Refining an antibody against a bacterial aromatic ring hydroxylase

The target is a bacterial aromatic ring hydroxylase, or possibly one domain of it: MAPTTAAVLEALKQVYDPEIPVDVVNLGLVYDVTIEDGVVRIKMTTTSPGCPVGDYLAQEVERILGKLDGVEQVRVEFVWDPPWSPELMSAHGRKSLGWG

The starting antibody Fv, numbered sequentially along each chain (H: marks heavy, L: light, and target residues have no prefix): VH: QVQLTESGPGLVAPSQSLSITCTVSGFSLTNFNVHWVRQPPGKGLEWLVVITYNGKKGYNSALKSRLSISKDNSKSQVFLKMNSLQTDDTAMYYCARGNTMHYWGQGTTLTVSS VL: DIELTQSPATLSVTPGDSVSLSCRASQSNIGFVHWYQQKSHESPRLLIKYDDHLASGIPSRFSGSGSGTDFTLSINSVETEDFGMYFCQQSSLMRYTFGGGTKLEIK

Backbone model:
């Protein structure tokens, strides 16, 4: 039984940026979720381009999503177009940083 | 029906090279990672190499200088090569699919002997 | 690379016993531990993924636990089909390592 997009996004709220203490969903880092045939594909970005941060996030996304029923492969693709900006944060993400 | 099937030479002389193929069906190599794992007779499992859905590669560091991996997505085949074979490379060779190795082939035996 | 040490090497039990198999990493694990079963003349079978998650189709008598350097596979009330080899495997950043295995055999 494949997971829903909503279940994937909810699970991704357990993944936190290593530099900004906000989960990747509320931080606005997740650009696309595609689910097909045991594969969950995530298009996401980082707050700045960098291999060490991307590798960490990809491993955490795999850990969290790999536990969902029906998921056999997690594919994380990092994109930087459009570049991330603080404007992409949800209201919840801004509040958790004290930005109001 | 996901299937992975290994095929190789069976017997190879020392100092020669191994070339084995994993032929897959029931899924696309553009969607899943494929691993090679070996098991010497009566011994444990040893991970060798992975090729990812998008062509990236990861290697067992102790064997990296002797290993290469490639694939042909259109033929649904993954290729393992290992150079400079010695008798302790005698093993069952498996291919396996996914972030976790949920599906495995049945394995193909390689014997390295003069 | 990280070394995984499994203990005991062999565990002899009677069906109905409950057992724990140990897997210890040489360094703090920054990745995941998966557990596989292998019966004689068969390919390995995934039991536990990502430290503690039961793989699809695996009986609930199997469970995984642990963190850091110490990981455990538990089998509650061993059944006759459970005898065979058990391997832990660490994965991190496209690198993978198997432990040496624990043989579970009938007493």
């Amino acid at each position: 039984m494949a997971p829903t997009t909503a279940a994937v996004l909810e699970a991704l709220k357990q993944v936190y940026d290593p530099e900004i203490p906000v989960d990747v969903v509320n931080l606005g880092l997740v650009y696309d979720v595609t689910i097909e045939d045991g594969v969950v594909r995530i298009k996401m970005t980082t707050t700045s381009p960098g291999c060490p941060v991307g590798d960490y996030l990809a491993q955490e996304v795999e850990r969290i999503l790999g536990k969902l029923d029906g998921v056999e492969q997690v594919r994380v693709e990092f994109v930087w177009d459009p570049p991330w900006s603080p404007e992409l944060m949800s209201a919840h993400g801004r509040k958790s940083l004290g930005w109001g | 029906q996901v299937q992975l099937t290994e095929s190789g030479p069976g017997l190879v002389a020392p100092s020669q090279s191994l070339s084995i193929t994993c032929t897959v069906s029931g899924f696309s190599l553009t969607n899943f990672n494929v691993h090679w794992v070996r098991q010497p007779p009566g011994k444990g499992l040893e991970w060798l190499v992975v090729i990812t859905y998008n062509g990236k590669k990861g290697y067992n560091s102790a064997l990296k200088s002797r290993l290469s991996i490639s694939k042909d997505n259109s033929k649904s085949q993954v290729f393992l090569k290992m150079n400079s074979l010695q008798t302790d490379d005698t093993a069952m060779y498996y291919c396996a699919r996914g972030n976790t190795m949920h599906y495995w082939g049945q394995g193909t035996t390689l014997t390295v002997s003069s | 690379d990280i070394e995984l040490t499994q203990s005991p090497a062999t565990l002899s039990v009677t069906p109905g016993d409950s057992v724990s198999l140990s897997c210890r990493a040489s360094q703090s694990n920054i990745g995941f531990v998966h557990w596989y079963q292998q019966k004689s003349h068969e390919s390995p079978r995934l039991l536990i993924k990502y430290d503690d998650h039961l793989a699809s189709g695996i009986p609930s008598r199997f469970s995984g636990s642990g963190s850091g350097t110490d990981f455990t596979l538990s089998i509650n009330s061993v059944e006759t089909e459970d005898f065979g080899m058990y391997f832990c495997q660490q994965s991190s950043l496209m690198r993978y390592t198997f432990g040496g295995g624990t043989k579970l055999e009938i007493k």

All structures and binding effects described here are computed, not measured.

Q: L:I30, in CDR-L1, has no lasting contact with the target. Is the L:I30M variant predicted to be a poorer binder than the starting design?

A: No, it is predicted to be a better one, and it becomes the reference against which the next variant is judged. The methionine lies against Y56, its backbone hydrogen-bonds to Q59, and L:L93 also settles against Q59. Giving up isoleucine's branch next to the backbone may let the loop sit closer to the target's helix.

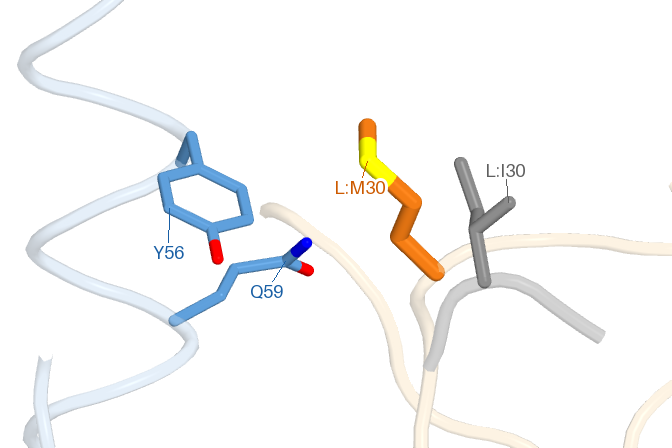
L:I30M near Y56 and Q59, with the old side chain in gray, the new one in orange and target residues in blue. In every panel, a dashed line is a polar contact in that particular model; some don't hold up in repeat predictions, and the text doesn't count them.

Q: H:F32, in CDR-H1, rests against V39, E72 and Q73. What is the expected effect of H:F32S?

A: It is expected to diminish binding, so the reference stays. Serine only grazes V39 and Q73. H:Y103 gains a hydrogen bond to E72, which apparently cannot replace a large ring covering this part of the target's strands.

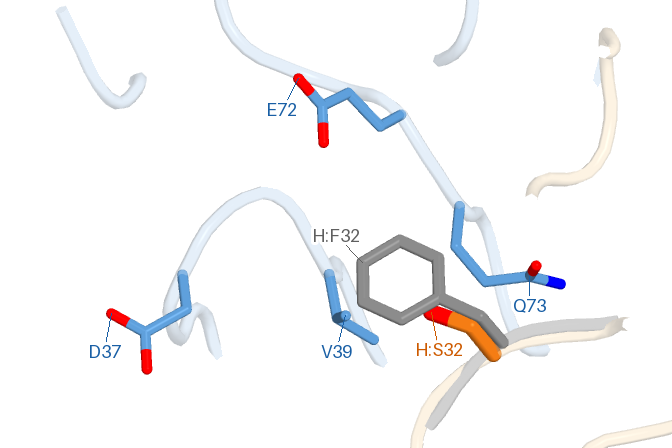
H:F32S with D37, V39, E72 and Q73.

Q: H:Y103, in CDR-H3, just brushes E72. L:Y50, in CDR-L2, hydrogen-bonds to E62 and lies along E62, R63, G66 and K67. What is the verdict on H:Y103F together with L:Y50F?

A: Strongly detrimental in the prediction, and the pair is dropped. Each substitution removes a hydroxyl, and the one on L:Y50 had a clear partner. With no reliable model of the complex, though, the blame cannot be divided.

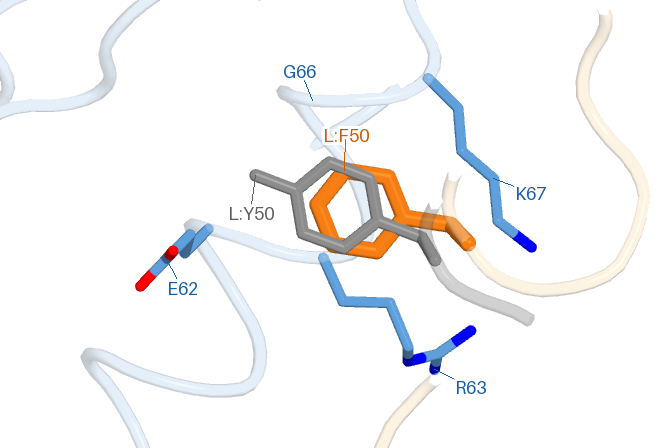
L:Y50F with E62, R63, G66 and K67.

Q: L:M30 touches Y56 and bonds to Q59 through its backbone. Would L:M30L be a gain or a loss?

A: Neither, by the prediction, so methionine stays. Leucine keeps the backbone bond but loses the Y56 contact, which suggests that this contact adds little. Like methionine, it has no branch next to the backbone.

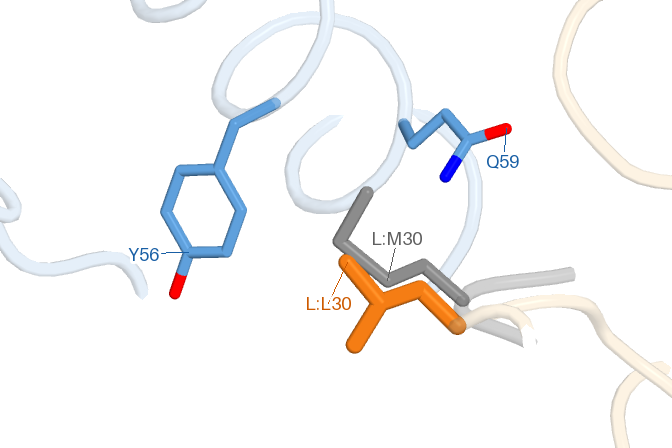
L:M30L with Y56 and Q59.

Q: L:F32, in CDR-L1, sits against Q59, E62 and R63 on the helix. Is the L:F32Y variant predicted to bind more tightly than the reference?

A: No, about as tightly, and it is not kept. Tyrosine retains only the R63 contact, and its hydroxyl finds no partner. The ring's contacts with Q59 and E62 seem dispensable.

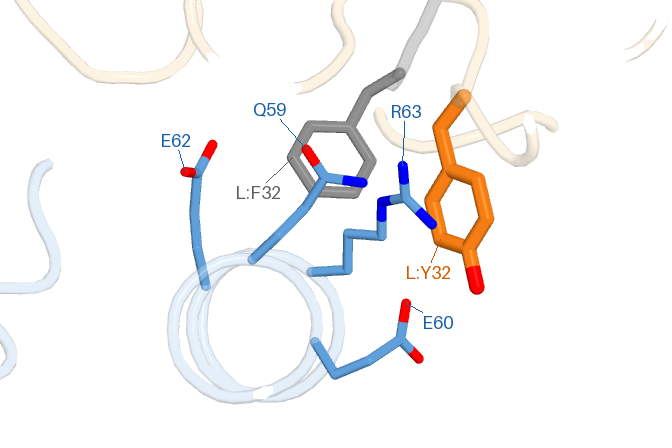
L:F32Y with Q59, E60, E62 and R63.

Q: L:D51, in CDR-L2, forms a salt bridge with R63. Is L:D51Y predicted to make a poorer binder?

A: No, a roughly equivalent one, and the reference stands. Tyrosine gives up the bridge and only skims K67. The L:M30 bond to Q59 and the L:Y50 contact with E62 also go, while H:H102 meets E72 and L:H53 hydrogen-bonds to D69. These gains and losses may cancel.

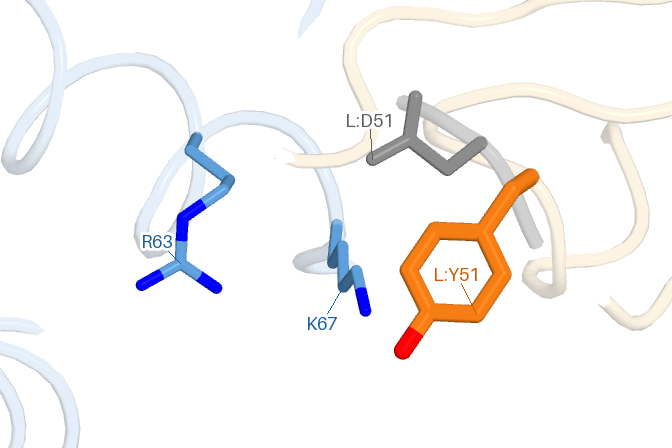
L:D51Y with R63 and K67.

Q: H:Y53, in CDR-H2, leans on R75 in a target strand. What should we expect from H:Y53Q?

A: Essentially no predicted effect, so tyrosine remains. Glutamine also lies against R75. H:T30 and H:N31 lose their hydrogen bonds to R75, and H:N31 leaves V39, but H:N99 gains a bond to E62. An aromatic ring appears optional here.

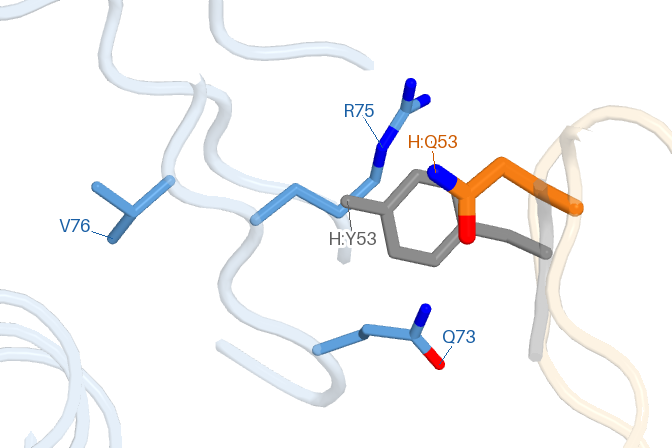
H:Y53Q with Q73, R75 and V76.

Q: H:H102, in CDR-H3, makes only glancing contact with E72, while L:F32 covers Q59, E62 and R63. What is the verdict on H:H102R with L:F32S?

A: Predicted to be beneficial, and both substitutions enter the reference. Arginine forms a salt bridge with E72, whereas the small serine hardly reaches R63. A long, positive side chain suits an acidic loop residue, making the bridge an appealing explanation, but neither substitution is tested alone.

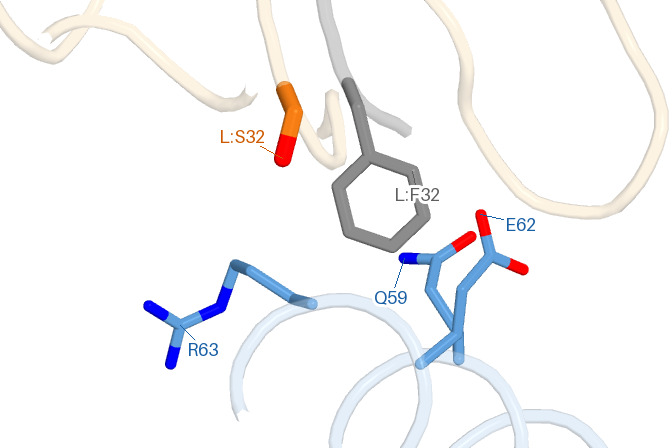
L:F32S with Q59, E62 and R63.

Q: L:L93, in CDR-L3, nestles against D55 and Q59 and makes a backbone hydrogen bond to Q59. Is L:L93G a gain or a loss?

A: A predicted loss, so leucine stays. Glycine keeps only a faint contact with Q59. Removing the side chain uncovers this end of the helix and probably loosens the loop, which could explain why even the backbone bond disappears.

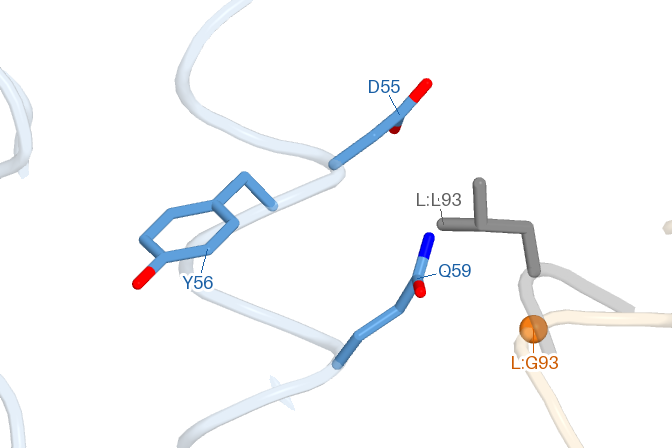
L:L93G with D55, Y56 and Q59.

Q: In the current reference, H:Y53 touches R75 and hydrogen-bonds to the backbone of V76. Does H:Y53K bind more tightly in the model?

A: No, it is predicted to bind far less tightly and is discarded. No dependable pose emerges, so there are no contacts to inspect. Since neutral glutamine was tolerated, repulsion between lysine and R75 is a likelier cause than the missing ring.

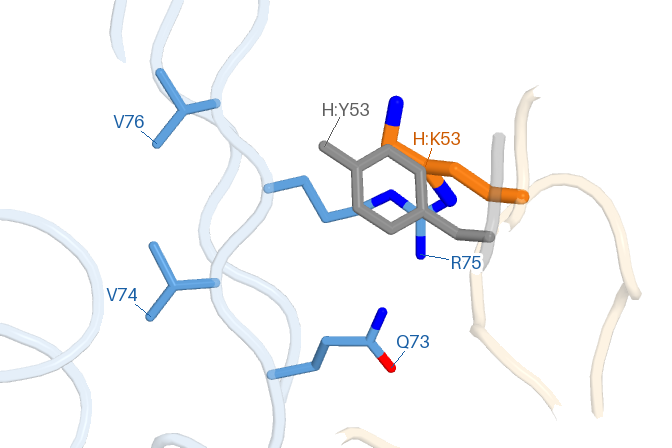
H:Y53K with Q73, V74, R75 and V76.

Q: L:Y50 hydrogen-bonds to E62, with its ring over R63, G66 and K67. Is L:Y50F on its own predicted to be a poorer binder?

A: Yes, a poorer one, and tyrosine is retained. Phenylalanine keeps those ring contacts but cannot bond to E62, which points to the hydroxyl as the useful difference. The drop is milder than when H:Y103F accompanied it, although the reference has changed since then.

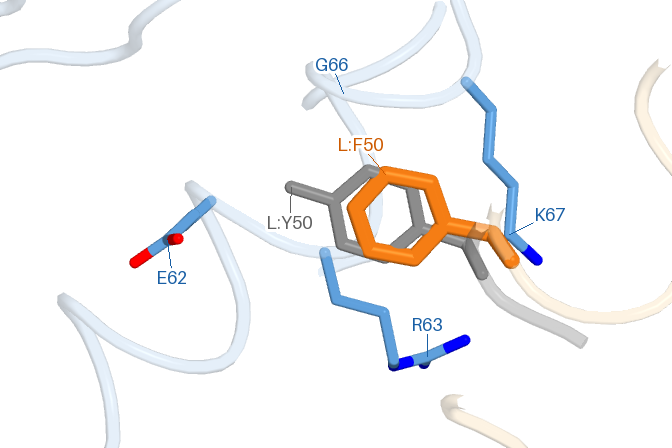
L:Y50F with E62, R63, G66 and K67.

Q: L:H53, in CDR-L2, rests on K67 at the end of the helix. What is the expected effect of L:H53K?

A: It is expected to enhance binding, and this variant becomes the reference. Lysine still lies along K67, and now hydrogen-bonds to its backbone and forms a salt bridge with D69. Its length probably carries the positive charge past K67 to the acidic loop beyond.

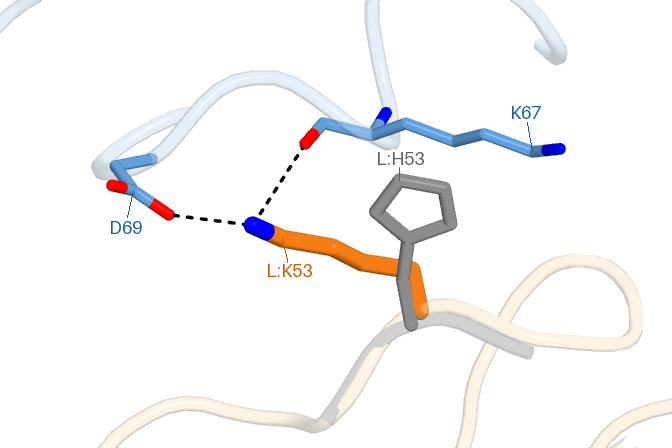
L:H53K with K67 and D69.

Q: H:N99, in CDR-H3, touches E62 and Q73 and hydrogen-bonds to Q73 and the backbones of E72 and V74. What is the verdict on H:N99L?

A: Highly detrimental in the prediction, so asparagine stays. Leucine fits against E62, Q73 and V74 but makes none of those bonds. H:N33 also loses a bond to Q73, L:M30 to Q59 and L:K49 to V71, while H:N31 gains one to R41. Leucine resembles asparagine in size, so the strand edge probably needs polar partners more than it needs filling.

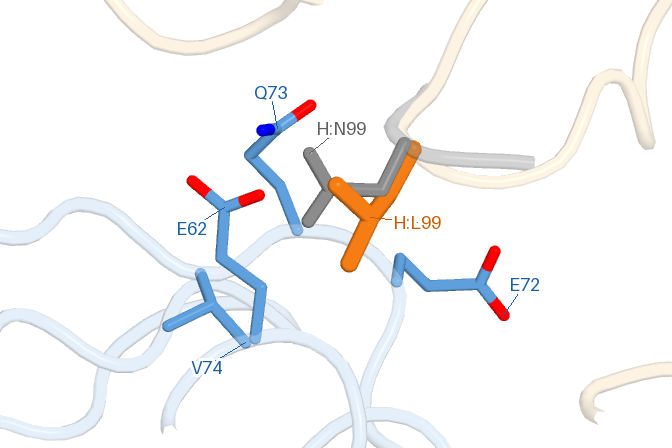
H:N99L with E62, E72, Q73 and V74.

Q: L:A55, in CDR-L2, has no persistent target contact. Would L:A55V be a gain or a loss?

A: Neither, as modelled, and alanine is kept. Valine does not reach the target either. The backbone bond between H:N99 and E72 drops out, with no evident cost.

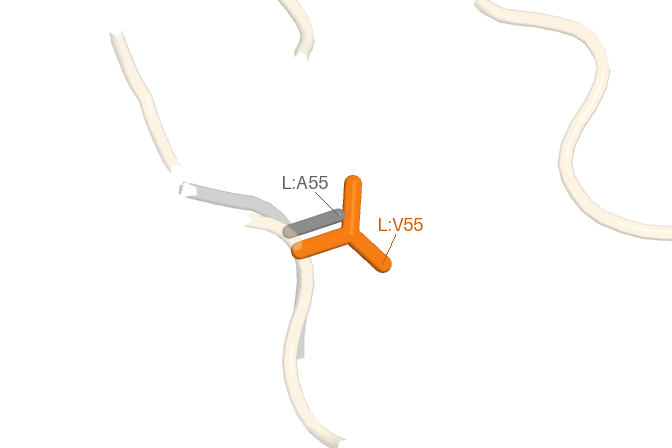
L:A55V, with no target residue close enough to be drawn.

Q: H:F32 still spans V39, E72 and Q73. Is H:F32T predicted to bind more tightly than the reference?

A: No, much less tightly, and the reference is unchanged. Threonine touches and hydrogen-bonds to Q73 but leaves V39 and E72. H:Y53 gains a bond to the V76 backbone, and H:N99 loses its backbone bond to E72. As with serine, new hydrogen bonds seem a poor trade for the ring's broad nonpolar face.

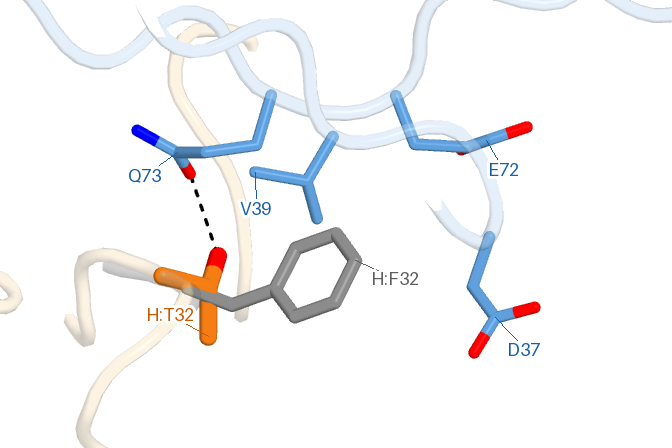
H:F32T with D37, V39, E72 and Q73.

Q: H:R102 lies against E72 and forms a salt bridge with it. L:K49, a framework residue, hydrogen-bonds to the backbones of G66 and V71. Is H:R102I with L:K49Y predicted to be a poorer binder?

A: Yes, far poorer, and neither is adopted. The complex cannot be placed with confidence. Both substitutions remove a positive charge facing carboxylate or backbone oxygens, so either or both could be responsible.

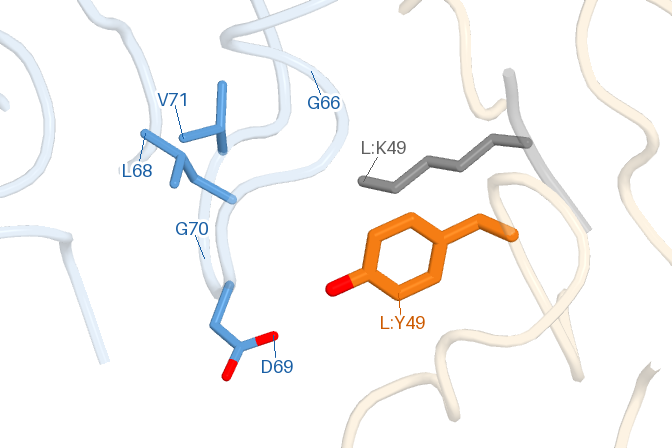
L:K49Y with G66, L68, D69, G70 and V71.

Q: L:Y50 bonds to E62 and stretches along the helix from there to K67. What is the expected effect of L:Y50E?

A: It is expected to diminish binding sharply, so tyrosine stays. The model finds no trustworthy pose. Glutamate might look suited to R63 and K67, but it removes the ring and puts a negative charge near E62. That plausibly explains a larger penalty than phenylalanine alone incurs.

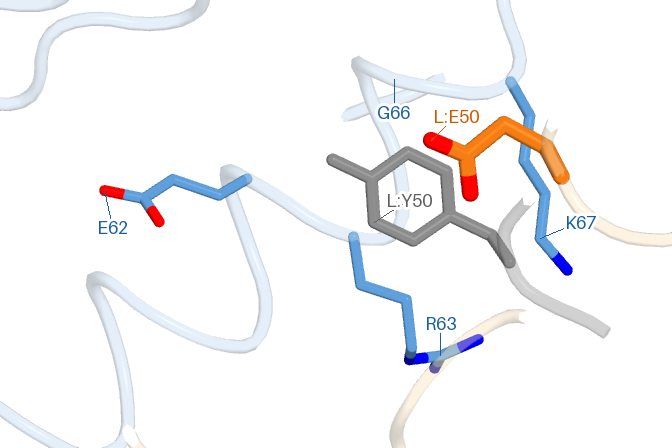
L:Y50E with E62, R63, G66 and K67.

The best design overall carries L:I30M, H:H102R, L:F32S and L:H53K. It is predicted to bind far better than the starting design, with moderate confidence in the modelled interface.

Its sequence is: VH: QVQLTESGPGLVAPSQSLSITCTVSGFSLTNFNVHWVRQPPGKGLEWLVVITYNGKKGYNSALKSRLSISKDNSKSQVFLKMNSLQTDDTAMYYCARGNTMRYWGQGTTLTVSS VL: DIELTQSPATLSVTPGDSVSLSCRASQSNMGSVHWYQQKSHESPRLLIKYDDKLASGIPSRFSGSGSGTDFTLSINSVETEDFGMYFCQQSSLMRYTFGGGTKLEIK

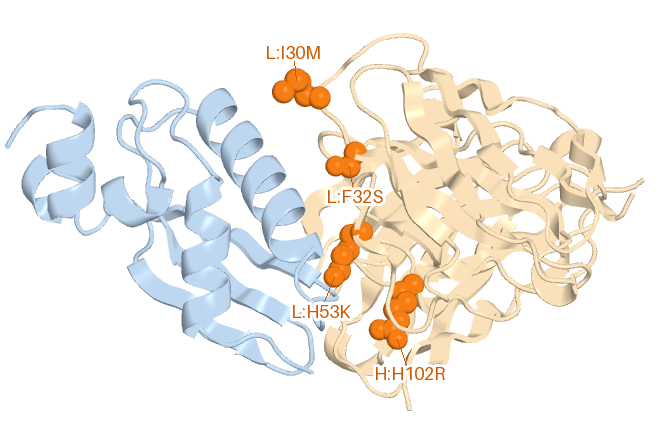
The final complex, with the target in pale blue, the binder in pale orange and the side chains that differ from the start as orange spheres.

So what does this target want? Along its strands, the predictions favor a large ring at H:32 to cover V39, E72 and Q73, and asparagine at H:99 to bond with Q73 and the neighboring backbone. Beside R75, they accept neutral tyrosine or glutamine at H:53.

Along the helix, they favor tyrosine at L:50, with its ring over R63, G66 and K67 and its hydroxyl on E62. They also favor leucine at L:93 against D55 and Q59, and methionine or leucine at L:30. L:32 does not appear to need a ring.

At the acidic loop, they favor long, positive side chains. The clearest case is lysine at L:53 reaching D69. Arginine at H:102 and lysine at L:49 fit the same picture, although they were only changed in pairs.

The predictions argue against small residues at H:32 or L:93, a nonpolar replacement for H:N99, loss of the L:Y50 hydroxyl, and like charges placed next to R75 or E62.